# Tuning a nanobody against a conjugal transfer protein

The surface this nanobody covers on its target, a conjugal transfer protein, is mostly helix, with neighboring loops. It mixes acidic, basic and polar side chains with a few hydrophobic ones.

Target sequence: MEDKQILLDNISKVHTTEMGIDRIKKNLKLNTNDVVEFCKNKILDKNCNIYKQGKNWYCEIDNIKITINSYSYTIITAHLIK

Starting nanobody: QVQLQESGGGLVMTGGSLRLSCAVSGRLAEYLTVAWFRQAPGKEREFVSGMVWFDGSTYSADSVKDRFTISRDKTKNTVYLQMNSLKPEDTAVYYCAAILGSSLRYLPKPEEYDYWGQGTQVTVSS

Co-folded model of the target and the binder:
């Protein structure tokens, strides 16, 4: 709960790299939509399970797992759970 | 943090049309799922039509999908419900509701929505 609220309060800082954009688009089979905004939409969902493990946030919803570095708020990757 | 304001209700004859509006204000409006529900006297609130704001995806109940269309105006932060070919059975108070998120699991479930408007009456006379 405390960890989840920290991420949600700082959602505006969430971003990714050029390589992260390509990886997430491929992994989630997204088209030309904004990858970061897609992920923010999932993270903000009330049913998103958010937990911190090590240095990363993990956000799980709709068979998607999003991994975010907790220091930089960088989306490292996102993928379908399987 | 999110506020919803419905308008556009009224009295209309069977076969007529109305357009309801739901003005959305507050933080993070672009991350909302917005839906219309309706409640007739003595009945439970029922899902009518909904939209995921982020990508514009829409879903309507089978009973209205041929007659009702949900849309949005991003510049006005407003969601519309166009109701055509109205029937007396459509008489109800119509509520706009919203929740943060884009999951499809929310659309028909009124208990999942955190933000509600005050409702607007639609009366269809024969």
């Amino acid at each position: 709960m405390e960890d989840k609220q920290i991420l949600l309060d700082n959602i505006s800082k969430v971003h990714t790299t050029e390589m992260g954009i390509d990886r997430i688009k491929k992994n989630l089979k997204l088209n030309t939509n904004d990858v970061v905004e897609f992920c923010k939409n999932k993270i903000l969902d009330k049913n998103c399970n958010i937990y911190k493990q090590g240095k990363n946030w993990y956000c799980e919803i709709d068979n998607i797992k999003i991994t975010i570095n907790s220091y930089s708020y960088t989306i490292i990757t996102a993928h379908l759970i399987k | 943090q999110v506020q919803l304001q419905e308008s556009g209700g009224g009295l209309v004859m069977t076969g007529g049309s109305l357009r309801l509006s739901c003005a959305v204000s507050g933080r993070l409006a672009e991350y909302l799922t917005v839906a219309w529900f309706r409640q007739a006297p003595g009945k439970e609130r029922e899902f009518v039509s909904g939209m995921v704001w982020f990508d514009g995806s829409t879903y309507s109940a089978d009973s209205v999908k041929d007659r009702f269309t949900i849309s949005r105006d991003k510049t006005k932060n407003t969601v519309y419900l166009q109701m055509n070919s109205l029937k007396p059975e459509d008489t109800a108070v119509y509520y706009c509701a919203a929740i943060l998120g884009s999951s499809l699991r929310y659309l028909p479930k009124p208990e999942e929505y955190d933000y509600w408007g005050q409702g607007t009456q639609v009366t269809v006379s024969s």

Residues are numbered sequentially along each chain, not by an antibody scheme. All structures and binding changes here come from computation, not lab measurement. Every mutation is in the nanobody, and each mutant is built on and compared with the running best, initially the starting design.

## Y31V

Y31, in CDR1, hydrogen-bonds to target E37 and lies against E37, K40, N41 and L44. Is predicted binding worse or better with Y31V?

Result: Worse. The mutant cannot be placed on the target with confidence. Valine is probably too short to cover this patch, and it offers no side-chain hydrogen bond.

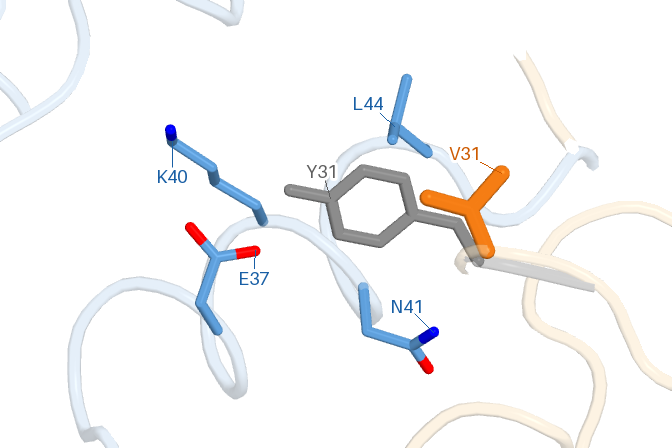
Y31V laid onto the earlier pose near E37, K40, N41 and L44, with the old side chain gray, the new one orange and target residues blue. Dashes in these pictures mark polar contacts in a single prediction; the text goes by what most predictions agree on, which may be fewer bonds.

## S102Y

S102, in CDR3, hydrogen-bonds to target N41, including through backbone. What does S102Y do to the predicted strength of the complex?

Result: It weakens it. No reliable pose emerges, perhaps because the loop has little room for a ring here.

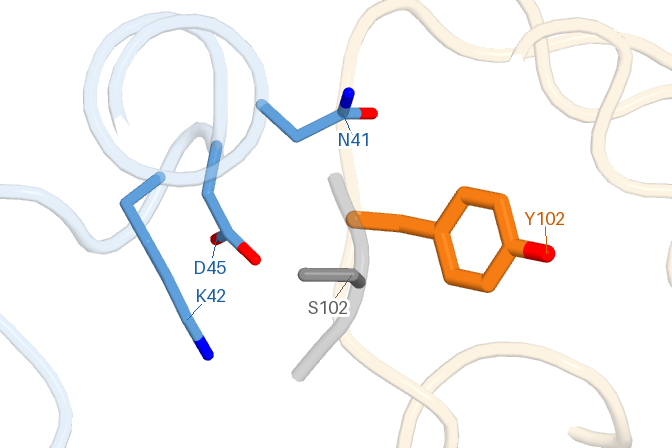
S102Y near target N41, K42 and D45.

## Y31E and E112L

Y31 covers target E37, K40, N41 and L44, while E112, in CDR3, has no steady contact. With Y31E and E112L, how would the nanobody be expected to fare?

Result: Likely worse than the running best. The pose is uncertain. Glutamate could repel target E37, though either mutation may be responsible.

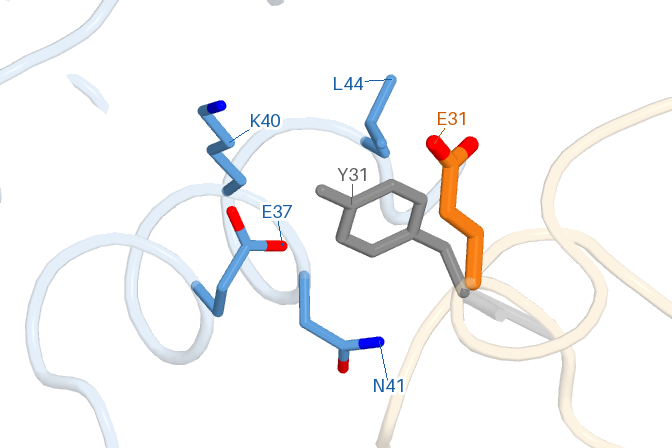
Y31E laid onto the earlier pose near target E37, K40, N41 and L44.

## L100T and S103T

In CDR3, L100 grazes target L44, D45 and K46, and S103 brushes D45 and D62. Do L100T and S103T help or harm predicted binding?

Result: They harm it. No dependable pose is found. Threonine branches close to the backbone, so either mutation might disturb the loop's shape.

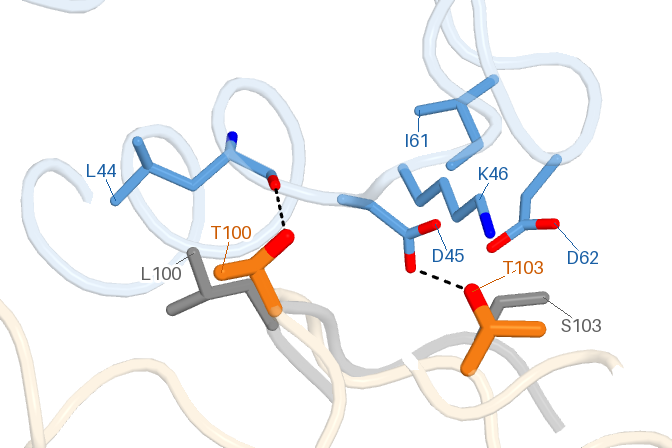
L100T and S103T near target L44, D45, K46 and D62.

## Y31K and F54N

Y31 and the CDR2 residue F54 both lean on target E37, with F54 also meeting F38. Is modelled binding worse or better with Y31K and F54N?

Result: Worse. The placement is unreliable. Losing two aromatic rings may cost more than lysine could gain from the acidic E37.

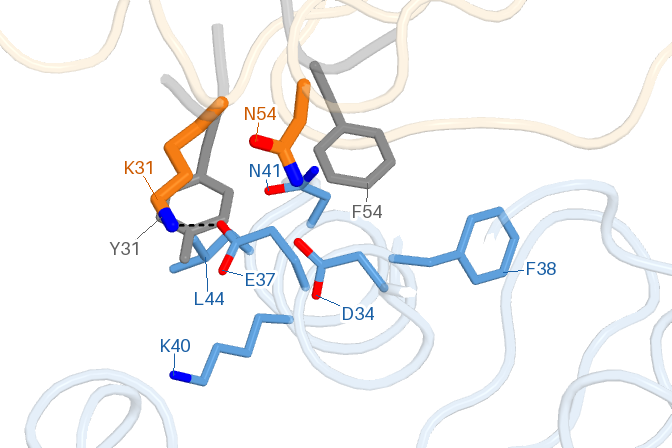
Y31K and F54N near target E37, F38, N41 and L44.

## Y31R

Y31 donates a hydrogen bond to target E37 and rests on the helix around it. What is Y31R expected to do to the complex?

Result: Weaken it. There is no trustworthy pose. Arginine could pair with E37, but it is flexible and target K40 is nearby, so shape may matter more than charge.

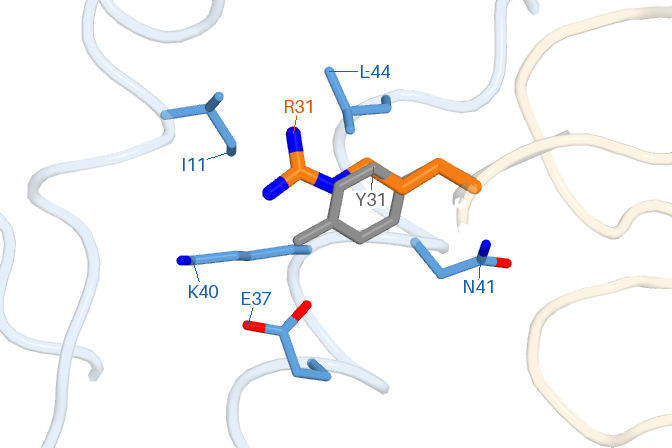
Y31R laid onto the earlier pose near target E37, K40, N41 and L44.

## Y31H and I99V

Y31 spans the target helix from E37 to L44, and I99, in CDR3, presses against target K46. How would a nanobody with Y31H and I99V fare in the prediction?

Result: Likely better, and this becomes the running best. H31 keeps tyrosine's contacts and adds a backbone hydrogen bond with N41. V99 only grazes K46, and binder E30 moves near the like-charged target E37. A compact polar ring plausibly suits the patch, although neither mutation is tested alone.

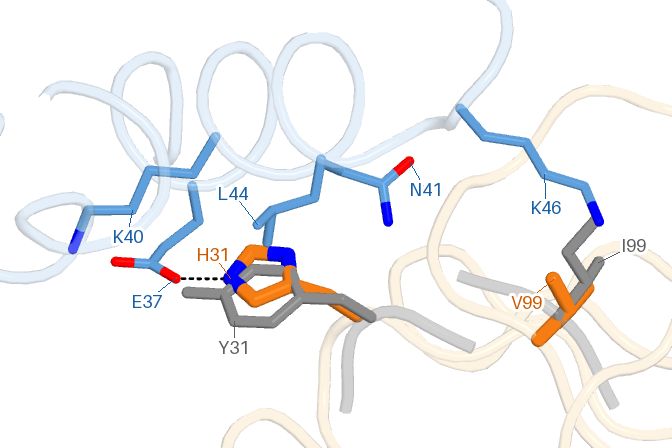
Y31H and I99V near target E37, N41, L44 and K46.

## S57T and S102G

S57, in CDR2, has no lasting target contact, while S102 hydrogen-bonds to target N41. Are S57T and S102G predicted to help or harm?

Result: They help, and both are carried forward. T57 stays clear of the target, and G102 just brushes D45. Binder L100 now settles against target L44, while binder E112 loses a salt bridge to K46 present in the previous design. Glycine may let CDR3 seat better, but T57 could contribute too.

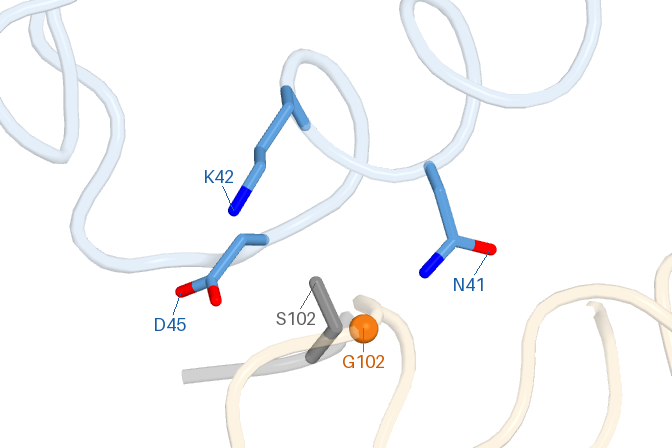
S102G near target N41, K42 and D45.

## H31Y and F54Y

H31 hydrogen-bonds to target E37 and N41, and F54 now lies against target D34, E37 and F38. Is predicted binding worse or better with H31Y and F54Y?

Result: Neither; it is about the same, so the running best stays. Y31 keeps the bond to E37 but not to N41. Y54 trades D34 for N41, and binder R105 nears the like-charged target K42. Keeping both rings may preserve most of the fit.

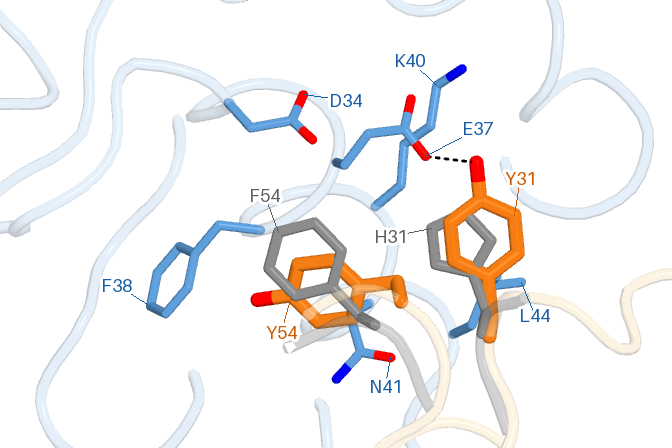
H31Y and F54Y near target D34, E37, F38 and N41.

## L100N and E112D

L100 rests on target L44, and E112 makes a backbone hydrogen bond with target K46. What do L100N and E112D do to the modelled complex?

Result: They weaken it greatly. No convincing pose remains. Polar asparagine is probably a poor partner for L44, though the shorter D112 may share the blame.

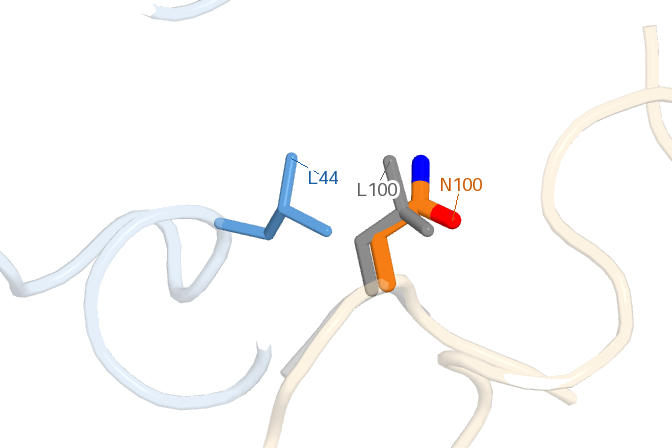
L100N near target L44.

## H31L and S103G

H31 bonds to target E37 and N41, whereas S103 has no steady partner. What is the outlook for a nanobody carrying H31L and S103G?

Result: Likely far worse than the running best. The pose is unresolved. Leucine lacks histidine's flat ring and polar atoms, and another glycine might leave CDR3 too loose.

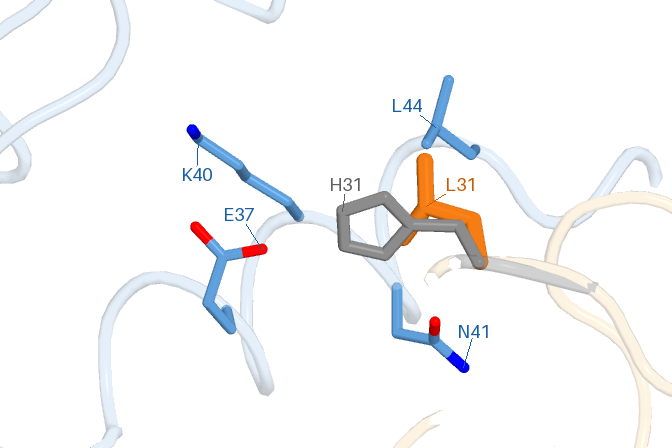
H31L laid onto the earlier pose near target E37, K40, N41 and L44.

## H31Y and R105S

H31 sits against target E37, K40, N41 and L44. R105, in CDR3, began with a salt bridge to target D62 but now has no steady contact. Do H31Y and R105S help or harm computed binding?

Result: They harm it badly. The mutant has no reliable placement. Tyrosine was tolerated alongside F54Y, so R105S or the combination may be responsible, but the contacts don't explain why.

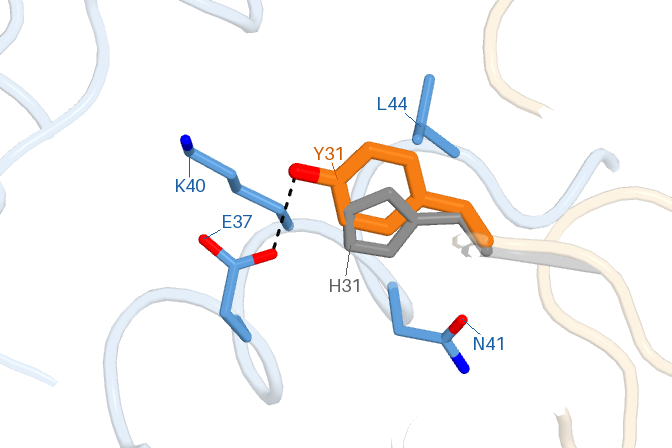
H31Y near target E37, K40, N41 and L44.

## R105T and Y106V

Neither CDR3 residue steadily touches the running best's target, although Y106 originally hydrogen-bonded to target D45 and N47. Is predicted binding worse or better with R105T and Y106V?

Result: Essentially unchanged, and the pair is not kept. Neither new residue engages the target, and binder H31 loses its packing against N41. Arginine at 105 therefore seems dispensable in this setting.

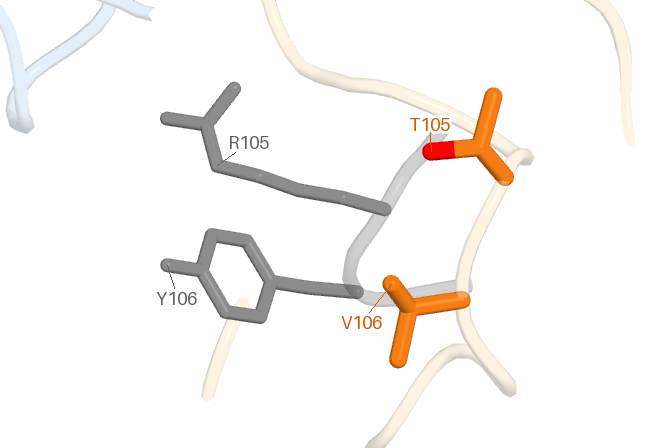
R105T and Y106V with the old binder laid onto the new pose and no target residue close enough to draw.

## G102W

G102 lightly touches target D45. What does G102W do to the computed strength of the complex?

Result: It weakens it, even though W102 gains a backbone hydrogen bond with D45. As with tyrosine earlier, bulk here probably hampers the loop's fit.

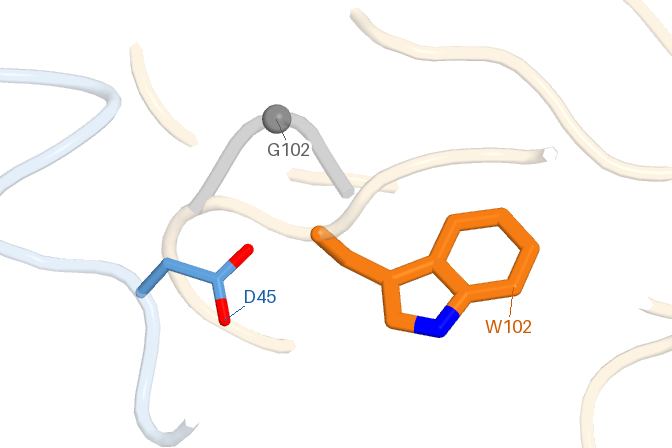
G102W near target D45, with the old binder laid onto the new pose.

## H31Y and G102S

H31 bonds to target E37 and N41, and G102 skims target D45. How is the nanobody expected to fare with H31Y and G102S, which restore two starting residues?

Result: Likely worse than the running best. Y31 bonds to E37 but not N41, and S102 leans on N41. Binder L28 loses target I11 and L44, and binder L100 also loses L44. That lost hydrophobic contact plausibly explains the decline.

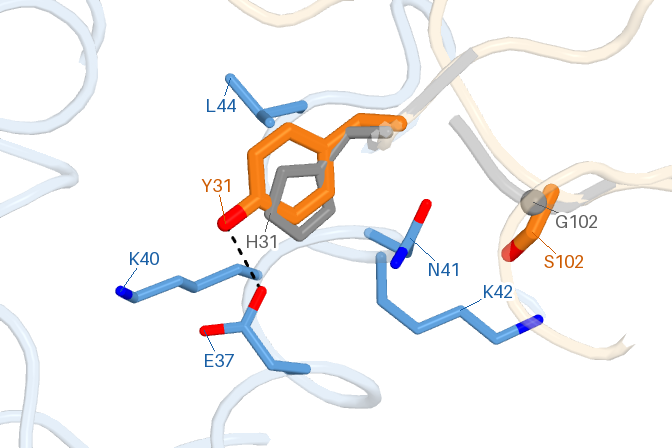
H31Y and G102S near target E37, N41, K42 and L44.

## G101D

G101, in CDR3, makes glancing contact with target N41 and D45. Does G101D help or harm predicted binding?

Result: It harms it severely. No credible pose is found. Aspartate could crowd the target, repel D45 or restrict a backbone bend that glycine allows.

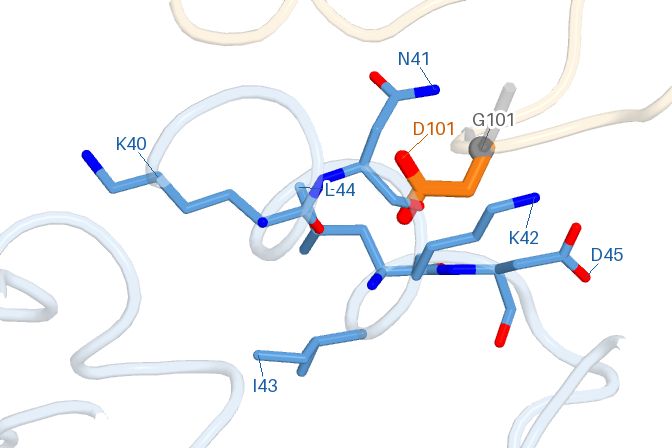
G101D laid onto the earlier pose near target N41, K42, L44 and D45.

## G101S and S103K

G101 skims target N41 and D45, and S103 holds no steady contact. Is modelled binding worse or better with G101S and S103K?

Result: Far worse. The placement is again uncertain. Position 101 may have no room for even a small side chain, though K103 could also repel target K42.

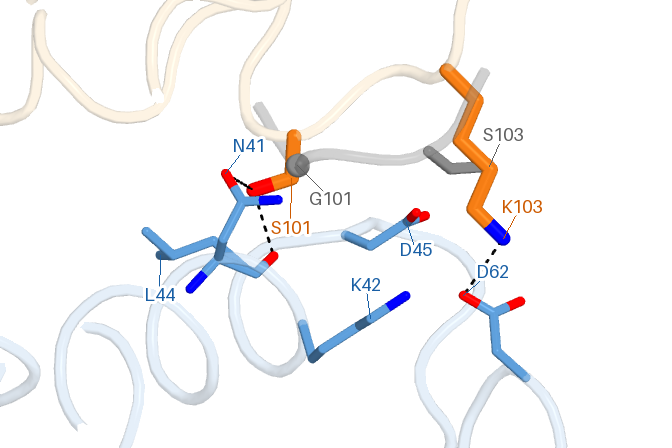
G101S and S103K near target N41, K42, D45 and D62.

## P108V

P108, in CDR3, has no steady contact with the target. What is P108V predicted to do to the complex?

Result: Strengthen it greatly, making this the running best. V108 has no steady contact either, but binder H31 regains a backbone hydrogen bond with target N41, and binder S103 gains such bonds with N41 and K42. Removing proline's rigid ring probably lets CDR3 adopt a better-fitting shape.

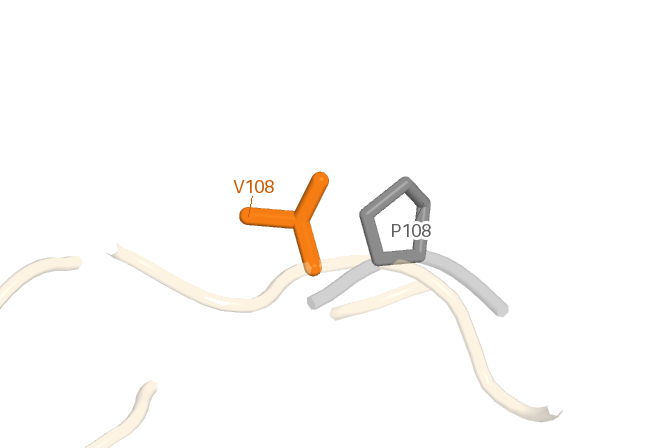
P108V, with no target residue close enough to draw.

## The final design

The best design overall carries Y31H, S57T, I99V, S102G and P108V. It is predicted to bind far better than the start, with a confidently modelled interface.

Final sequence: QVQLQESGGGLVMTGGSLRLSCAVSGRLAEHLTVAWFRQAPGKEREFVSGMVWFDGTTYSADSVKDRFTISRDKTKNTVYLQMNSLKPEDTAVYYCAAVLGGSLRYLVKPEEYDYWGQGTQVTVSS

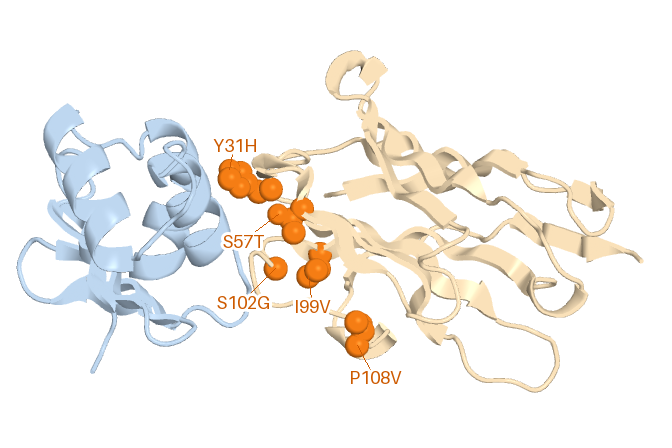
The final complex, with the target pale blue, the binder pale orange and side chains that differ from the start as orange spheres.

## What this target wants from a binder

The predictions favor a ring that can hydrogen-bond at binder position 31, histidine or in some settings tyrosine, lying across target E37, K40, N41 and L44. Hydrophobic residues flank it: binder L28 and L100 meet target L44, L28 also meets I11, and binder F54 and L104 cover target F38.

In CDR3, they favor glycine at 101 and 102, serine at 103 and valine over proline at 108, apparently allowing backbone hydrogen bonds with target N41, K42 and D45. Binder D114 forms a salt bridge with target K46. Binder R105 ends up paired with target D62, though its importance in the final design is untested.

Avoid nonaromatic residues at 31, bulky rings at 102 and aspartate at 101. Polar replacements at 100 also look risky, although they were only tried alongside other mutations.